Side-chain swaps in a nanobody against NADH dehydrogenase 1 alpha subcomplex subunit 2

The starting design is a nanobody that rests its CDR3 loop against NADH dehydrogenase [ubiquinone] 1 alpha subcomplex subunit 2, from Obtectomera. All structures and binding changes here are computed, not measured.

Target sequence: MSVRLGGALKELRIHLCQTSKQSAGVREFIQKNYVNIKKENPNFPILIRECSGIQPRVWARYDKGVESSTPLTNLGANDVLSAIKQLIK

Starting nanobody: QVQLVESGGGLVQAGGSLKVSCAASGRTISDYSMAWFRQAPGKEREFVSGINYLGRTDYADSVKGRFTISRDNTKNTVSLQMDSLKPEDTAVYYCAARRRFIVPFLFPDEVQYWGQGTQVTVSS

Computed backbone of the complex, before any changes:
């Protein structure tokens, strides 16, 4: 799976719970896609933090410190991918 | 601090087997994802195999079916059983650790602690 990162997008941060069902889709997304995305974008910062009890969310940082985020709570892995693709546009 | 010490390297003929081990000290490895990397002369350090805190494993394509990673949290060790060795497996093998992560593959920039390495030489 190919996801191209860069340009105006400067950083992605993903927060998730390591065990909750609310983060199950985010965990599945990471398990399936993280290595390929990192290989395709080796110089792009992707920061993943696992915290107990947190609701999952992805943050995008753009030029001039502008940030956007999207909740990932209860999304399936394909919907997580779609949400991330919308932030990178 | 985690300190990692590899052992078990040596000279072996092609087709042979060798087991390398990594003893960790300072902290229990139960909270860590562990991996083996290797570096041949003139080449970059490359991922060989990983095992995360849940026991999930990954292997480089070049070693799949020949190498087996295992961990023993009670002994605070991680091991790599290497079967059907080839001359291209000749390298210094490094034990690596990072804070636990659900993906068993590690990139070098994700590694928090490296061992000193153990030489594995496979003669033809």
């Amino acid at each position: 799976m190919s996801v191209r990162l860069g340009g105006a997008l400067k950083e992605l941060r993903i927060h998730l719970c390591q065990t909750s069902k609310q983060s199950a889709g985010v965990r599945e997304f990471i398990q399936k896609n993280y290595v390929n995305i990192k290989k395709e974008n080796p110089n792009f910062p992707i920061l993943i933090r696992e915290c107990s009890g947190i609701q999952p969310r992805v943050w995008a940082r753009y030029d001039k410190g502008v940030e956007s985020s999207t909740p990932l709570t209860n999304l399936g892995a394909n919907d997580v991918l779609s949400a991330i693709k919308q932030l990178i546009k | 601090q985690v300190q990692l010490v590899e052992s078990g390297g040596g000279l072996v003929q092609a087709g042979g087997s060798l087991k390398v081990s990594c003893a960790a000290s300072g902290r229990t490895i139960s909270d860590y994802s562990m991996a083996w990397f290797r570096q041949a002369p003139g080449k970059e350090r490359e991922f060989v195999s990983g095992i995360n805190y849940l026991g999930r494993t990954d292997y480089a394509d070049s070693v799949k079916g020949r190498f087996t990673i295992s961990r023993d949290n009670t002994k605070n060790t991680v091991s790599l059983q290497m079967d059907s060795l080839k001359p291209e497996d000749t390298a210094v093998y490094y034990c690596a650790a990072r804070r636990r992560f659900i993906v068993p593959f590690l990139f070098p920039d994700e590694v928090q602690y490296w061992g000193q390495g153990t030489q594995v030489t496979v003669s033809s």

Numbering runs sequentially along each chain, not by an antibody scheme. The binder's Phe101, Ile102, Val103, Phe105 and Phe107 cover the target's helical surface from Arg27 to Lys39, with Phe101 also reaching strand residue Ile48. Binder Asp109 forms a salt bridge with target Lys38, and binder Glu110 hydrogen-bonds to target Tyr34. Every swap is in the nanobody, in CDR3 unless stated, and each mutant is built from and compared with the best design so far.

Problem: Phe105 packs against target Val35, and Glu110 against target Tyr34. What does Phe105Arg + Glu110Asp do?

Solution: The mutant is a poorer predicted binder and is dropped. Both contacts persist, and binder Arg98 gains a hydrogen bond to the backbone of target Ile48. However, Arg105 sits near target Lys39, where like charges may repel.

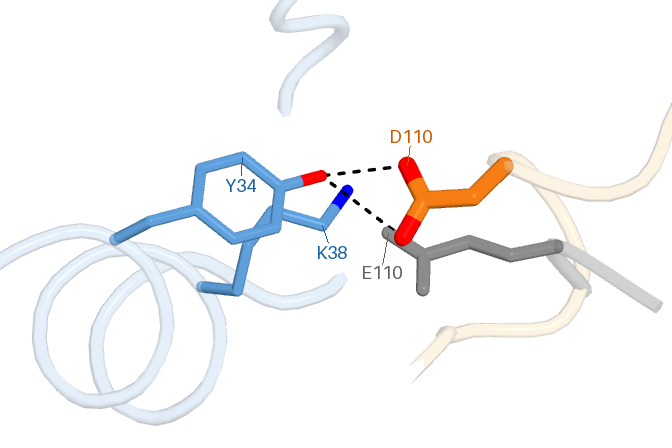
Glu110Asp by target Tyr34 and Lys38, with the old side chain gray, the new one orange and target residues blue. The close-ups each come from a single predicted structure, whose polar contacts are dashed; only those that persist from model to model count as bonds in the text.

Problem: Val103 lies against target Ile30 and Tyr34. What if it shrinks alongside the same pair of swaps, in Val103Ala + Phe105Arg + Glu110Asp?

Solution: This mutant is superior by the score, and all three swaps are kept. Ala103 touches only Tyr34. The Arg98 bond appears again, while binder Tyr53 reaches target Gln18 and binder Ile102 reaches target Glu50. Only Val103Ala separates this mutant from the previous one, so it accounts for the difference, perhaps by letting the loop settle better.

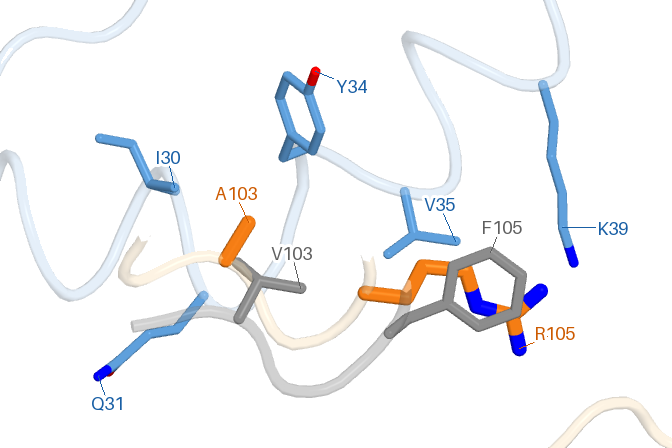
Val103Ala and Phe105Arg by target Ile30, Tyr34, Val35 and Lys39.

Problem: Arg98 bonds to the target's Ile48 backbone, Phe101 contacts its Tyr34 and Ile48, and Phe107 spans its Tyr34, Val35, Lys38 and Lys39. How does Arg98Lys + Phe101Met + Phe107Pro fare?

Solution: It is inferior by the score. The nanobody sits differently, with Met101 and Pro107 against target Pro71 and Lys98 lacking a lasting partner. The aromatic rings probably help anchor the original position.

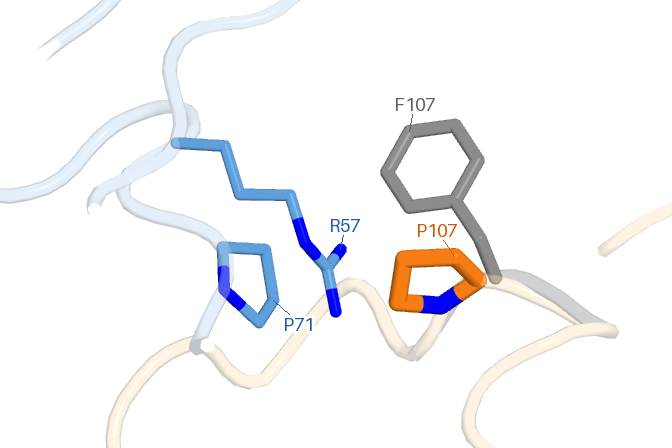
Phe107Pro by target Arg57 and Pro71, with the old binder overlaid on the new pose.

Problem: Arg105 rests on target Val35, and Asp110 hydrogen-bonds to target Tyr34. What follows from Arg105Val + Asp110Leu?

Solution: The result is a much poorer predicted binder, with no reliable placement on the target. Leucine's side chain cannot hydrogen-bond to Tyr34, a plausible cost, though either swap could be responsible.

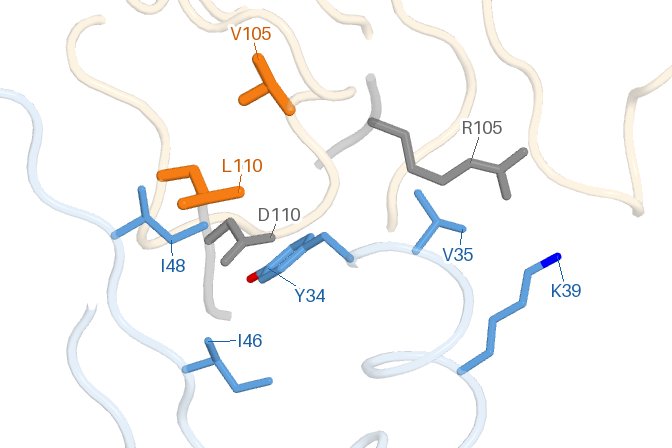
Asp110Leu and Arg105Val by target Tyr34, Val35 and Lys39.

Problem: Leu54 in CDR2 grazes target Gln18, while Phe107 covers the target's Tyr34 to Lys39 patch. How does Leu54Ile + Phe107Gln compare?

Solution: By the score it is far inferior, and its position is uncertain. Trading a broad ring for a flexible polar amide seems likelier to matter than the modest change at 54.

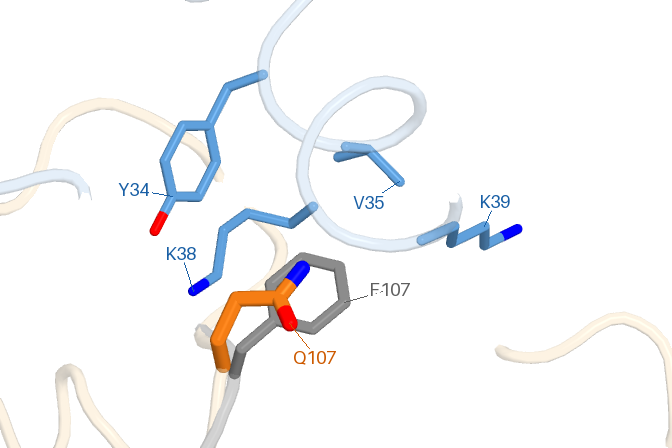
Phe107Gln overlaid on the earlier pose, by target Tyr34, Val35, Lys38 and Lys39.

Problem: Phe101 and Phe107 both touch target Tyr34, and Phe107 also lies along the target's lysines. What about Phe101Asn + Phe107Asp?

Solution: This is a far poorer predicted binder, lacking a dependable pose. Aspartate could in principle pair with lysine, but these small polar groups apparently cannot replace the rings' nonpolar surface.

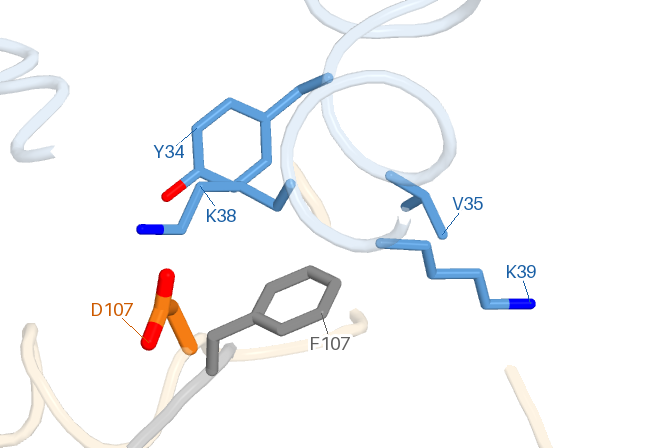
Phe107Asp overlaid on the earlier pose, by target Tyr34, Val35, Lys38 and Lys39.

Problem: Leu54 in CDR2 only brushes target Gln18, and Arg100 only brushes target Glu50. What comes of Leu54Arg + Arg100Leu?

Solution: The mutant is far superior by the score, and both swaps carry forward. Arg54 hydrogen-bonds to the backbone of Gln18, despite lying near the target's positive Arg27. Leu100 packs against Gln18 and Glu50. Firmer contact at this edge likely explains the gain, which cannot be assigned to either swap alone.

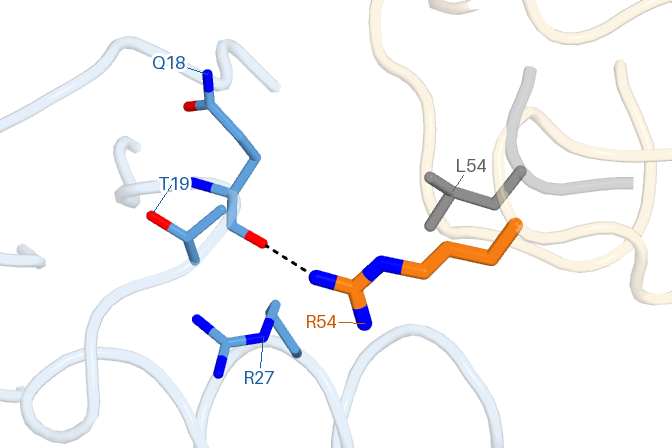
Leu54Arg by target Gln18, Thr19 and Arg27.

Problem: Leu100, Arg105 and Asp110 contact the target at Gln18 and Glu50, at Val35, and at Tyr34, respectively. How does Leu100Arg + Arg105Leu + Asp110Glu perform?

Solution: It is a much poorer predicted binder and cannot be placed with confidence. Losing Leu100's packing may contribute, but the effects are entangled.

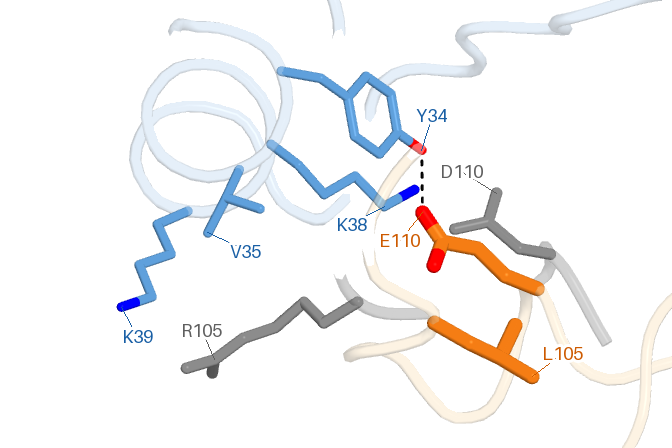
Asp110Glu and Arg105Leu by target Tyr34, Val35, Lys38 and Lys39.

Problem: Arg56 in CDR2 skims target Gln31. Ile102 packs against target Ile30, Gln31 and Glu50, and its backbone hydrogen-bonds to Glu50. What does Arg56Tyr + Ile102Leu do?

Solution: The mutant proves far inferior by the score. Tyr56 still only skims Gln31. Leu102 keeps its hold on Glu50 but trades Ile30 and Gln31 for target Arg27, and binder Leu100 loses Gln18. Isoleucine's branching may fit this spot better.

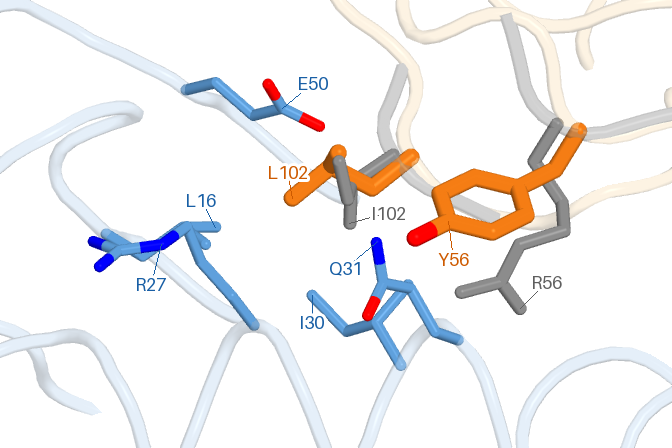
Ile102Leu and Arg56Tyr by target Arg27, Ile30, Gln31 and Glu50.

Problem: Leu100 sits against target Gln18 and Glu50, and Ala103 against target Tyr34. What happens with Leu100Arg + Ala103Ile?

Solution: A far poorer predicted binder results. Ile103 adds contact with target Ile30 and Gln31, but Arg100 hardly reaches its neighbors. Binder Arg54 loses its bond to Gln18, and binder Pro104 leaves Gln31. Extra bulk at 103 may displace the loop, although the return to Arg100 could also be responsible.

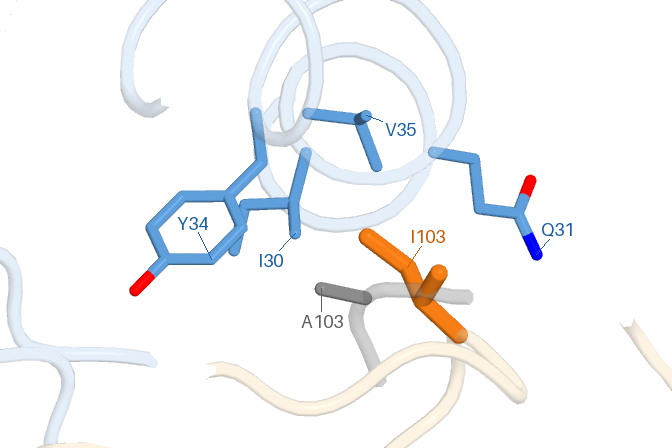
Ala103Ile by target Ile30, Gln31, Tyr34 and Val35.

Problem: Leu100 and Ile102 both meet target Glu50, the latter also through a backbone hydrogen bond. How does Leu100Tyr + Ile102Pro fare?

Solution: The score marks it as far inferior. Tyr100 keeps leucine's partners, but Pro102, which has no backbone NH to donate, loses Glu50 and lies against target Arg27 and Ile30. Binder Tyr53 also loses its hydrogen bond to Glu50, gaining one to the target's Gln18 backbone. The weakened grip on Glu50 is a likely cause.

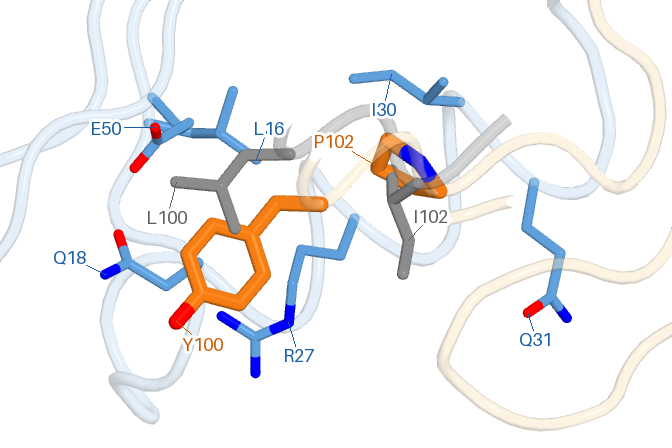
Ile102Pro and Leu100Tyr by target Gln18, Arg27, Ile30 and Glu50.

Problem: Arg98 bonds to the target's Ile48 backbone, Ala103 touches its Tyr34, and Pro104 rests on its Gln31 and Val35. What about Arg98Met + Ala103Ile + Pro104His?

Solution: This mutant is a much poorer predicted binder, with no trustworthy pose. Methionine cannot donate arginine's hydrogen bond, and the larger residues may crowd the helix.

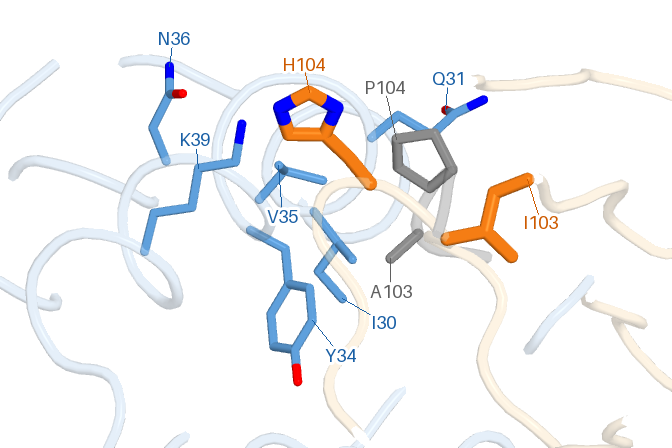
Pro104His and Ala103Ile overlaid on the earlier pose, by target Gln31, Tyr34 and Val35.

Problem: Tyr53 in CDR2 hydrogen-bonds to target Glu50, while Ile102 and Phe107 lie along the target's helical surface. What follows from Tyr53Asn + Ile102Asn + Phe107Glu?

Solution: It is far inferior by the score, and its placement is unresolved. Replacing large packing groups with polar ones probably removes too much buried surface.

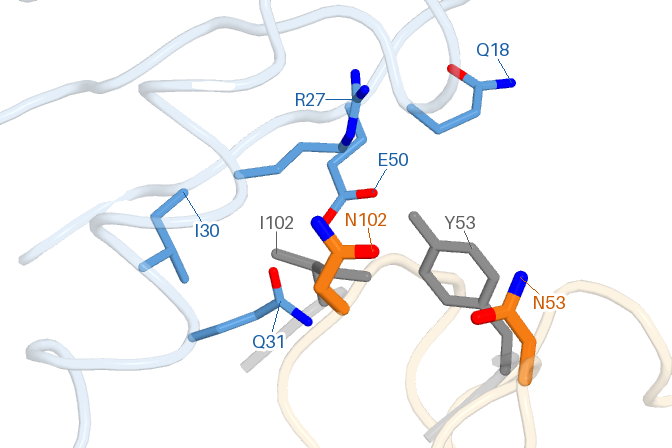
Ile102Asn and Tyr53Asn overlaid on the earlier pose, by target Gln18, Ile30 and Glu50.

Problem: Ile102 contacts target Ile30, Gln31 and Glu50, and Arg105 touches target Val35 near Lys39. How does Ile102Ser + Arg105Met compare?

Solution: It is a poorer predicted binder. Ser102 keeps the backbone bond and adds a side-chain hydrogen bond to Glu50, but gives up isoleucine's packing. Met105 makes no lasting contact. The lost packing seems to outweigh the new bond and the removal of a like charge.

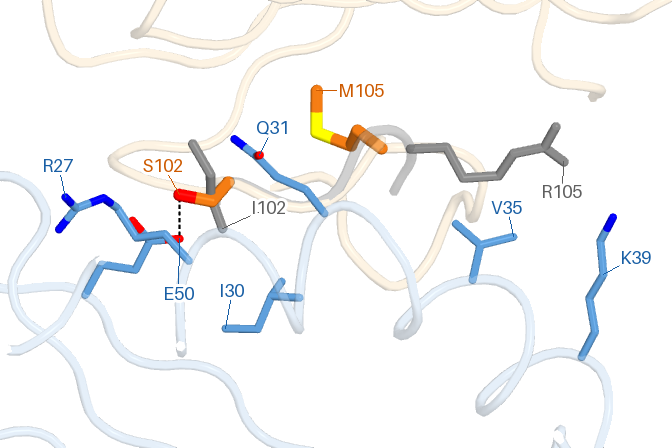
Ile102Ser and Arg105Met by target Ile30, Val35, Lys39 and Glu50.

Problem: Arg105 lies on target Val35, and Asp109 pairs with target Lys38. What does Arg105Phe + Asp109Leu do?

Solution: The mutant is far inferior by the score, with no reliable pose. Phenylalanine at 105 was compatible with the starting interface, so the lost salt bridge is the stronger suspect.

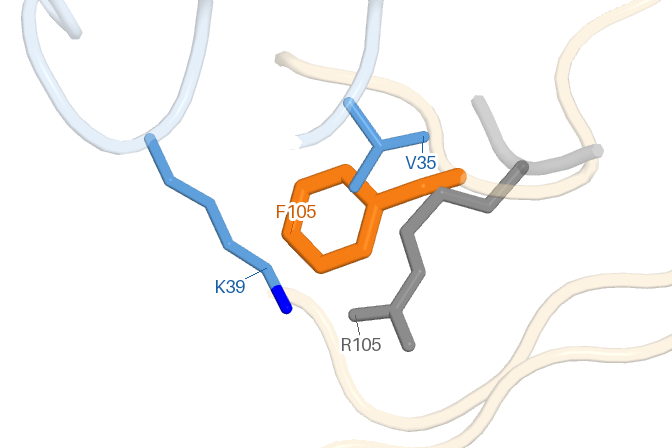
Arg105Phe by target Val35 and Lys39.

Problem: Arg56 in CDR2 grazes target Gln31, and Gln112 has no regular partner on the target. What comes of Arg56Thr + Gln112Asp?

Solution: This is a better predicted binder, and both swaps are kept. Neither new residue contacts the target consistently, so contacts do not explain the gain. Lowering the binder's positive charge might suit a site bearing arginine and lysines.

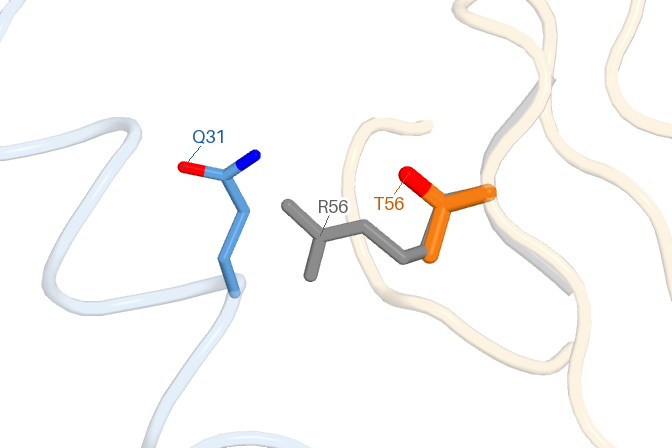
Arg56Thr by target Gln31.

The best design overall carries Leu54Arg + Arg56Thr + Arg100Leu + Val103Ala + Phe105Arg + Glu110Asp + Gln112Asp. It is a far better predicted binder than the start, with a confidently modelled interface.

Final nanobody: QVQLVESGGGLVQAGGSLKVSCAASGRTISDYSMAWFRQAPGKEREFVSGINYRGTTDYADSVKGRFTISRDNTKNTVSLQMDSLKPEDTAVYYCAARRLFIAPRLFPDDVDYWGQGTQVTVSS

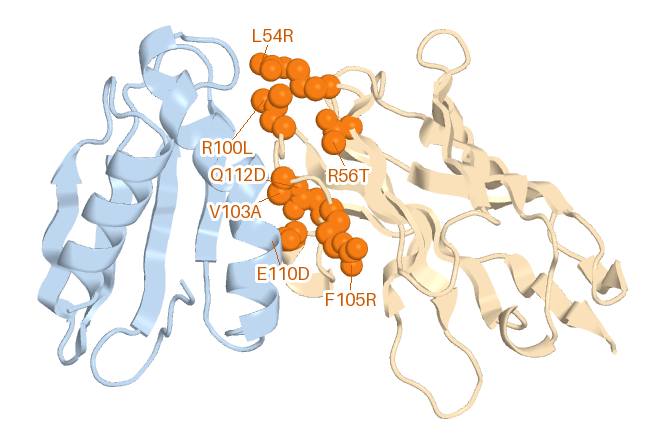
The whole final complex, with the target pale blue, the binder pale orange and side chains that differ from the start as orange spheres.

The predictions favor a nonpolar core on the binder: aromatic Phe101 and Phe107 around target Tyr34, branched Ile102 against target Ile30 and Gln31, and a small residue at 103 beside Pro104. At one edge, they favor binder Leu100 packing against target Gln18 and Glu50, with hydrogen bonds from Tyr53 and the Ile102 backbone to Glu50, from Arg54 to the Gln18 backbone, and from Arg98 to the target's Ile48 backbone. At the other, they favor acidic residues at 109 and 110, facing target Lys38 and Tyr34. Arg105 is tolerated, without being shown to help. Most swaps came in groups, so individual roles remain inferences, but the predictions argue against polar replacements in the core, bulk at 103, proline at 102, and leucine in place of either acid.